# Nanobody variants against a Bacillales SCP2 domain-containing protein

The target is an SCP2 domain-containing protein from Bacillales.

Target sequence: MRFARPSTEEVFAMIDAALKHDPAAAKGKEGVYQFDLQGEDGGIFQMIIDENGGRAVKGAEKEPNVILILEADHFKDLVAKELNPTVAFMSGKLKIKGNMGLALKLQTLLNSVNF

Starting nanobody sequence: QVQLVESGGALVQPGGSLRLSCAASGFTSSDYPMSWYRQAPGKEREWVAAILPYSDITSYEDSVKGRFTISRDDARNTVYLQMNSLKPEDTAVYYCARLDMYPGGFRFYWGQGTQVTVSS

Here is the predicted structure of the unmutated complex.
């Protein structure tokens, strides 16, 4: 299965590693970002960013400041830069609840984290 | 005062073409994500196409891809939707929208809509 996409858990493990490798990339983006991923290979995940850097976990460890709701496949499209986040929001593929300012910063953060 | 005025809606036969216009006033349309939505009778408003700020980056809903083209004329502060190979299922009121996203939330600004009817 050389062409299979990574699982959602694998994607978040890579995000966690990237945040730990370069804590400065998360500066100014402090908050708890929850991902409610729907459909096959979905689940609840969080990015938790504080003054010392960030981490990503499976589950809902902390009270979220922003919740991003989308299909797991669309999330993988966003991470792969095959789907624009603004277009995803306008098209209804991405729903955002809570702090929109953090949601806007997340776009920048994910672009700066190389997978 | 932010205002969006759609025009160009008409009755056309299947296979025909139309160009819709969205004249923007009170703001510079290239500063914002601009989009077209449509609402067919008895259905919810659905996204059709978008054009991103300061760019020619566009995106389309699957059922219109290859038939519809969104564009912008910065000199006229106007957004267009060129619709080709029209089908009866494209019948709807078409709305132009501006999206604002800011730390406190988001807001859509809507025009009044223009009716497109595709019928034999």
């Amino acid at each position: 299965m050389r062409f299979a996409r990574p699982s959602t858990e694998e994607v978040f493990a890579m995000i966690d590693a990237a945040l730990k490798h370069d804590p400065a990339a998360a500066k100014g983006k402090e908050g708890v970002y929850q991902f409610d991923l729907q459909g096959e290979d979905g689940g609840i995940f969080q990015m938790i960013i504080d003054e010392n850097g960030g981490r990503a976990v499976k589950g809902a460890e902390k009270e979220p400041n922003v919740i991003l709701i989308l299909e797991a496949d669309h999330f993988k499209d966003l991470v792969a830069k095959e789907l624009n986040p603004t277009v995803a929001f306008m098209s209804g593929k991405l729903k955002i609840k809570g702090n929109m300012g953090l949601a806007l910063k997340l776009q920048t953060l994910l672009n700066s984290v190389n997978f | 005062q932010v205002q969006l005025v759609e025009s160009g809606g008409a009755l056309v036969q299947p296979g025909g073409s139309l160009r819709l216009s969205c004249a923007a006033s009170g703001f510079t349309s290239s500063d914002y994500p601009m989009s077209w939505y449509r609402q067919a009778p008895g259905k919810e408003r659905e996204w059709v196409a978008a054009i991103l700020p300061y760019s020619d980056i566009t995106s389309y809903e699957d059922s219109v891809k290859g038939r519809f083209t969104i564009s912008r004329d910065d000199a006229r502060n106007t957004v267009y939707l060129q619709m080709n190979s029209l089908k009866p299922e494209d019948t709807a009121v078409y709305y132009c929208a501006r999206l604002d996203m800011y730390p406190g939330g988001f807001r859509f600004y809507w025009g009044q809509g223009t009716q497109v009817t595709v019928s034999s």

All structures and binding outcomes here come from computation, and none has been measured.

## 1. G105L

Gly105, in the binder's CDR3, only grazes the target's Met100. Replacing it with leucine is predicted to weaken binding, so the starting sequence remains the working design.

The mutant has no reliable placement on the target, which leaves its contacts unknown. A bulky hydrophobic side chain here may disturb the shape of the loop.

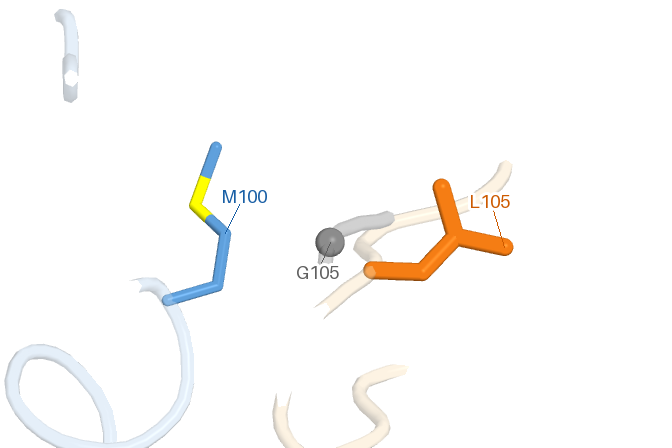
G105L beside target Met100, with the old side chain in gray, the new one in orange and the target's residues in blue. Here and below, any dashes link polar atoms that lie close in one sampled model; only those that persist from model to model count as bonds in the text.

## 2. S59K/G105W/F106V

Ser59 in CDR2 rests against target Val87. In CDR3, Gly105 brushes target Met100, and Phe106 lies against target Phe89 and Met100. The triple mutant is predicted to bind worse and is not kept.

Its bound structure is uncertain. Lysine brings a charge near a nonpolar side chain, tryptophan adds considerable bulk, and valine lacks the reach of an aromatic ring. Any of these could contribute.

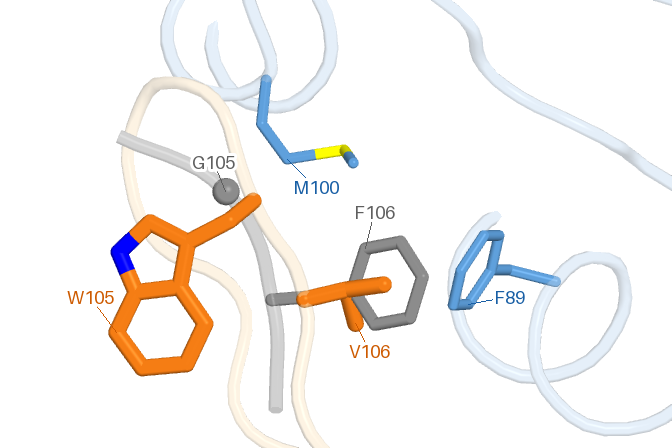
F106V and G105W, with target Phe89 and Met100.

## 3. P33D/M101R/F106I

Pro33 in CDR1 contacts target Thr86 and Met90. In CDR3, Met101 meets target Leu104, while Phe106 meets target Phe89 and Met100. With all three replaced, computed binding goes down, and the working design is unchanged.

No dependable complex emerges. Burying aspartate and arginine against a largely hydrophobic surface is plausibly costly, but their effects cannot be separated from each other or from the loss of the ring.

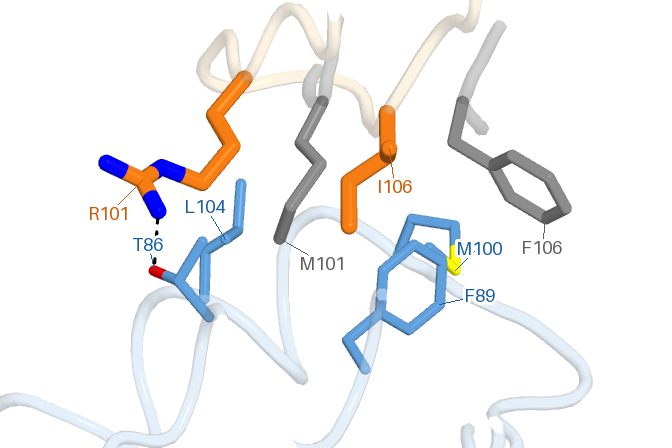
M101R and F106I, with target Thr86, Phe89, Met100 and Leu104.

## 4. L52V/L99G/F106L

Leu52 in CDR2 sits against target Thr86. In CDR3, Leu99 contacts target Phe89 and Met90, and Phe106 contacts target Phe89 and Met100. This mutant underperforms in silico and is set aside.

Where it would sit is unclear. Each mutation removes nonpolar bulk, and glycine also loosens the backbone, so the three together may leave the interface poorly filled.

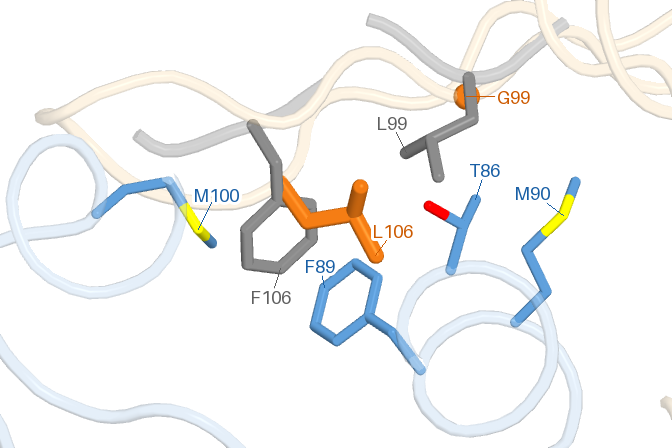
F106L and L99G, with the mutant laid onto the working design's pose beside target Thr86, Phe89, Met90 and Met100.

## 5. Y102T

Tyr102 in CDR3 makes only glancing contact with target Met100, Gly101 and Leu104. Threonine at this position is predicted to strengthen binding greatly, and the mutant becomes the working design.

Thr102 itself just skims target Met100 and Leu104, and the larger changes are in its neighbours. Binder Met101 moves from target Leu104 to Thr86, binder Pro103 settles against target Leu104, and binder Phe106 now reaches target Ile96. The likely explanation is indirect: removing a large ring that contributes little contact may let the rest of CDR3 fit more closely.

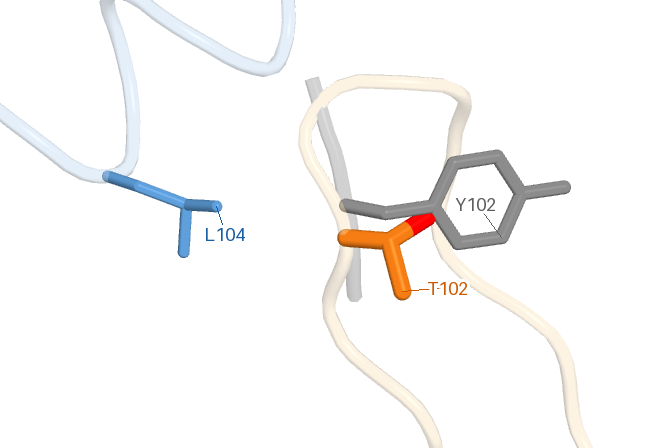
Y102T, with target Leu104.

## 6. L99V

Leu99 in CDR3 presses against Phe89 and Met90 on a target helix. With valine in its place, the predicted effect is strongly negative, and leucine stays.

The mutant cannot be placed with confidence. Valine is still hydrophobic, but it is shorter and branches at the beta carbon, next to the backbone. It probably cannot fill the space as leucine does.

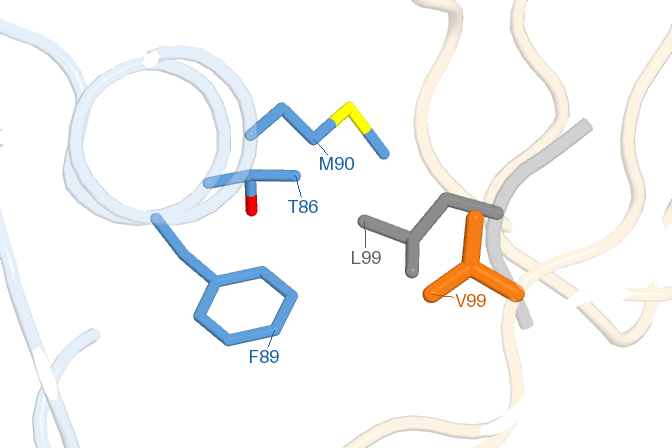
L99V, with target Thr86, Phe89 and Met90.

## 7. M101N

In the working design, Met101 of CDR3 lies against target Thr86. The asparagine mutant is predicted to bind much worse and is dropped.

Its contacts cannot be read reliably. Methionine is long, flexible and nonpolar, and a short polar amide may fail both to reach the target and to support the loop's arrangement.

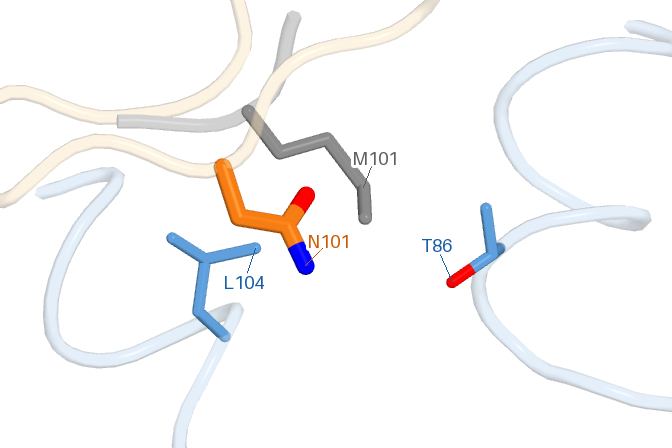
M101N, with target Thr86 and Leu104.

## 8. S35T

Ser35 in CDR1 is in light contact with target Met90, and threonine adds a single methyl group. Computed binding goes down sharply, so the mutation is not carried forward.

There is no trustworthy pose to explain so large an effect. One possibility is that the branched side chain crowds the binder residues around target Met90.

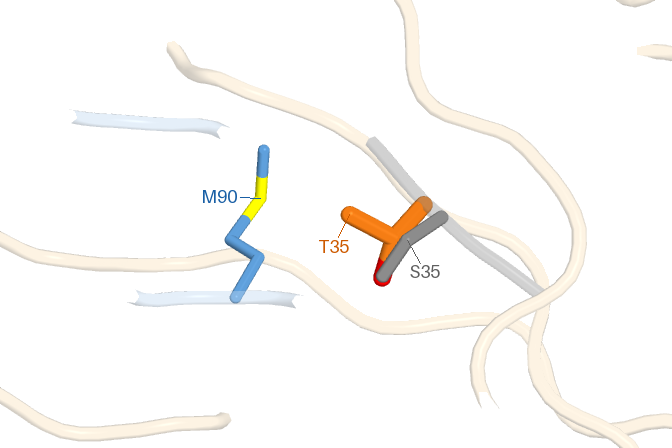
S35T, with target Met90.

## 9. F106I

Phe106 in CDR3 now occupies a hydrophobic patch formed by target Phe89, Ile96, Met100 and Leu104. Changing it alone to isoleucine is predicted to weaken binding substantially, and the working design keeps phenylalanine.

Ile106 holds on to target Phe89 and Met100 but loses Ile96 and Leu104, while binder Met101 picks up a contact with target Leu104. This suggests that hydrophobicity alone is insufficient, and that spanning the patch takes the ring's length and flat face.

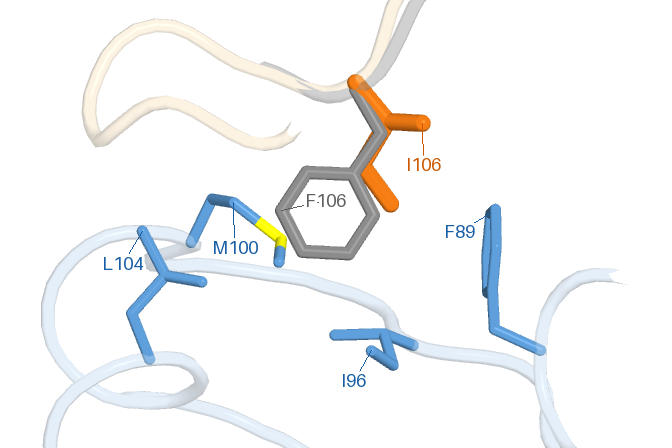
F106I, with target Phe89, Ile96, Met100 and Leu104.

## 10. S59L

Ser59 in CDR2 sits against Val87 on a target helix. The leucine mutant underperforms in silico by a wide margin, and serine is retained.

The modelled complex is too uncertain to assign contacts. Although leucine matches valine chemically, a site where serine already makes contact may lack room for a larger side chain. That reading also fits the earlier mutant containing S59K.

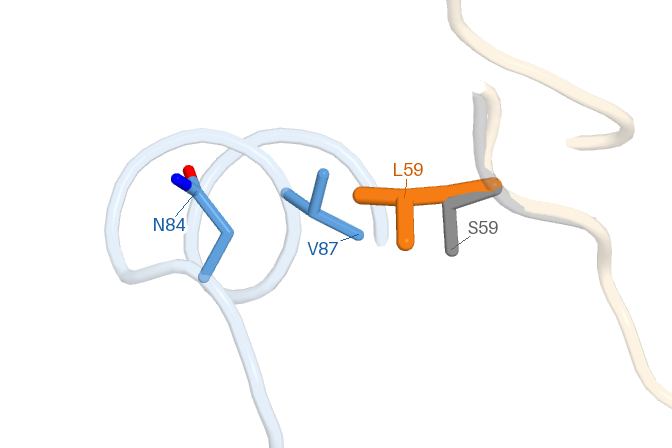
S59L, with the mutant laid onto the working design's pose beside target Asn84 and Val87.

## 11. P103N

Pro103 in CDR3 rests its ring on target Leu104. With asparagine here, the nanobody is predicted to bind far worse, so proline stays.

No well-defined binding mode is found. Proline supplies a nonpolar surface and restricts the backbone, and asparagine probably gives up both advantages.

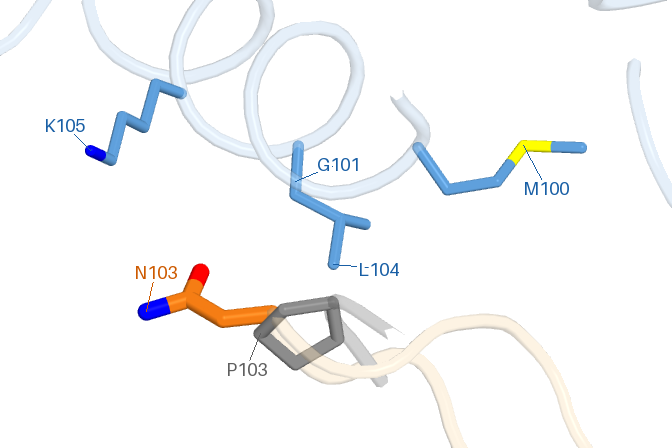
P103N, with target Met100, Gly101, Leu104 and Lys105.

## 12. L99I

Leu99, the CDR3 residue against target Phe89 and Met90, is exchanged for its isomer isoleucine. Computed binding goes down steeply, leaving the working design as it is.

This mutant's position on the target is also unresolved. Because isoleucine matches leucine in size, shape is the more likely cause. Both valine and isoleucine branch at the beta carbon, whereas leucine branches one carbon farther out.

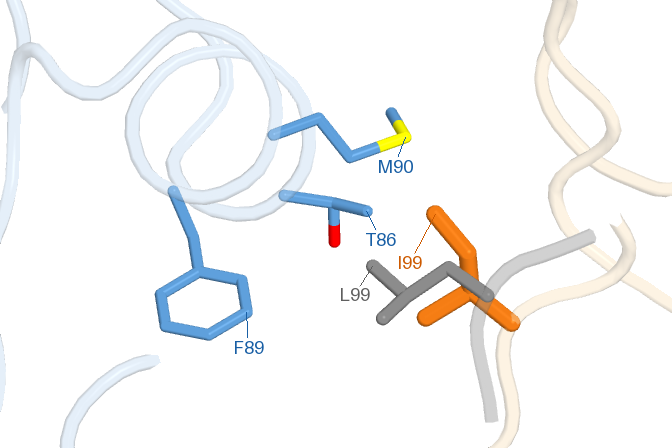
L99I, with target Thr86, Phe89 and Met90.

## 13. S35P

Ser35 in CDR1, which only brushes target Met90, becomes proline. The predicted effect is positive, and S35P joins Y102T in the working design.

Pro35 makes fuller contact with target Met90. Elsewhere, binder Leu52 shifts from target Thr86 to Val87, and binder Phe108 loses its contact with target Met90. Proline's compact ring may offer the methionine a nonpolar surface without the protruding branch of threonine, though the accompanying shifts could also matter.

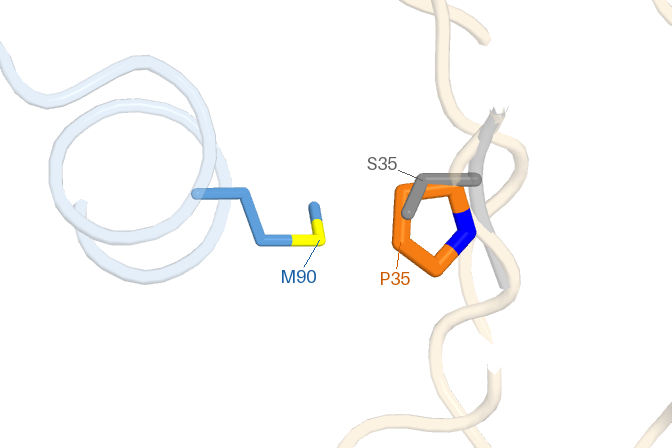
S35P, with target Met90.

## 14. I57S/G104Y/G105E

Ile57 in CDR2 and Gly104 in CDR3 have no consistent contact with the target, and binder Gly105 just grazes target Met100. The triple mutant outperforms the working design in silico, and all three mutations are carried forward.

Ser57 still makes no lasting contact, while Tyr104 and Glu105 touch target Met100 only lightly. These contacts do not explain the gain, and no single mutation can be credited. The result does show that position 105 need not be glycine in this background.

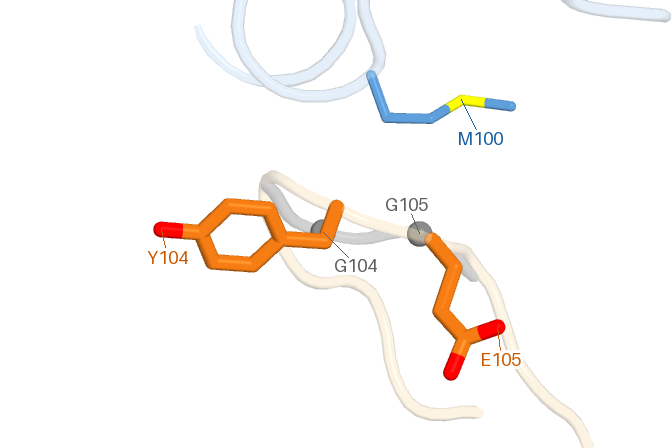
G105E and G104Y, with target Met100.

## 15. F106I

In the updated working design, Phe106 of CDR3 still spans target Phe89, Ile96, Met100 and Leu104. Isoleucine in this setting is predicted to weaken binding greatly and is not adopted.

Once more, Ile106 reaches only target Phe89 and Met100. Binder Met101 gains contact with target Leu104, and this time binder Pro103 loses it. A large predicted loss in both backgrounds supports the idea that the ring is needed to cover this patch.

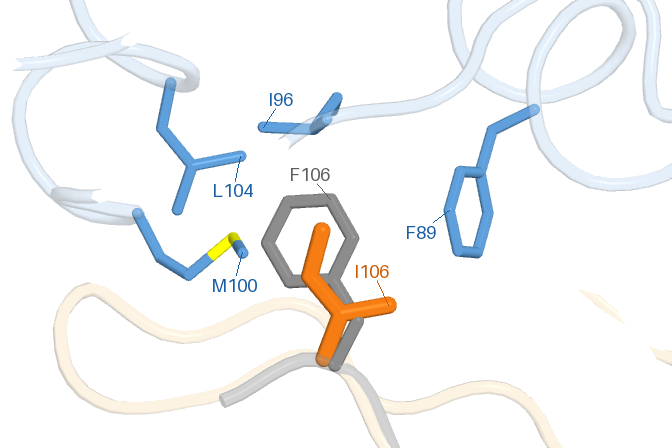
F106I, with target Phe89, Ile96, Met100 and Leu104.

## 16. Y104D

Tyr104 in the binder's CDR3 makes marginal contact with target Met100. With aspartate in its place, computed binding is essentially unchanged, and the working design keeps tyrosine.

Asp104 has similarly faint contact with target Met100. Since a large aromatic and a small acidic residue fare alike, this side chain probably contributes little to the interface.

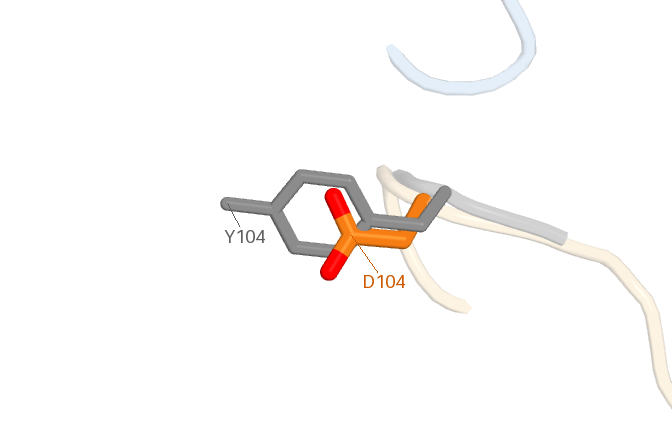
Y104D, with no target residue close enough to be drawn.

## The final design and what the target favors

The best design overall is mutant 14, which carries S35P/I57S/Y102T/G104Y/G105E relative to the start. It is predicted to bind far better than the starting nanobody, and its interface is modelled with confidence.

Final sequence: QVQLVESGGALVQPGGSLRLSCAASGFTSSDYPMPWYRQAPGKEREWVAAILPYSDSTSYEDSVKGRFTISRDDARNTVYLQMNSLKPEDTAVYYCARLDMTPYEFRFYWGQGTQVTVSS

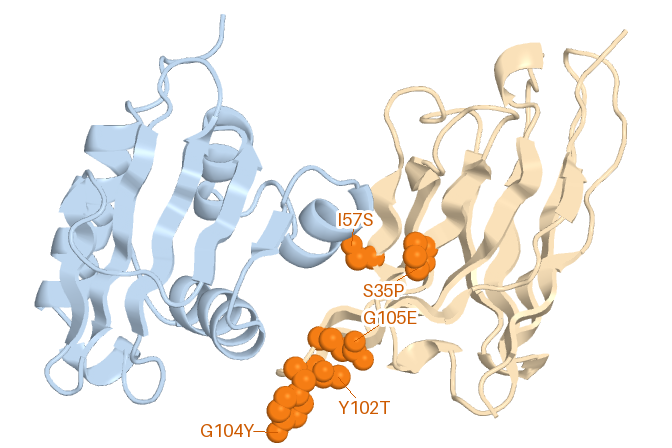
The whole final complex, with the target in pale blue, the binder in pale orange and the side chains that differ from the start as orange spheres.

The predictions favor closely fitted nonpolar side chains over two neighbouring parts of the target. The first is the helical stretch from Thr86 to Ser91, where target Met90 is surrounded by binder Pro33, Pro35, Trp47, Ala50 and Leu99 and forms a hydrogen bond through its backbone with binder Tyr37. Binder Trp47, Leu52 and Ser59 cover target Val87, binder Pro33 and Met101 meet target Thr86, and binder Leu99 and Phe108 lie against target Phe89.

The second part comprises target Ile96 on a strand and the helical Met100, Gly101 and Leu104. Binder Phe106 bridges from target Phe89 across this patch, while binder Pro103 rests on target Leu104 and forms a backbone-to-backbone hydrogen bond with target Gly101.

On the binder, the single mutants favor an aromatic ring at 106, leucine at 99, a long nonpolar side chain at 101, proline at 35 and 103, a small residue at 59, and threonine over tyrosine at 102. Position 104 accepts either tyrosine or aspartate. The roles of 33, 37, 47, 50, 52 and 108 rest on modelled contacts, since none is mutated alone.

The predictions argue against beta-branched replacements at 35, 99 and 106, asparagine at 101 or 103, and added bulk at 59. At these positions, even a swap that looks conservative can carry a large predicted cost in binding.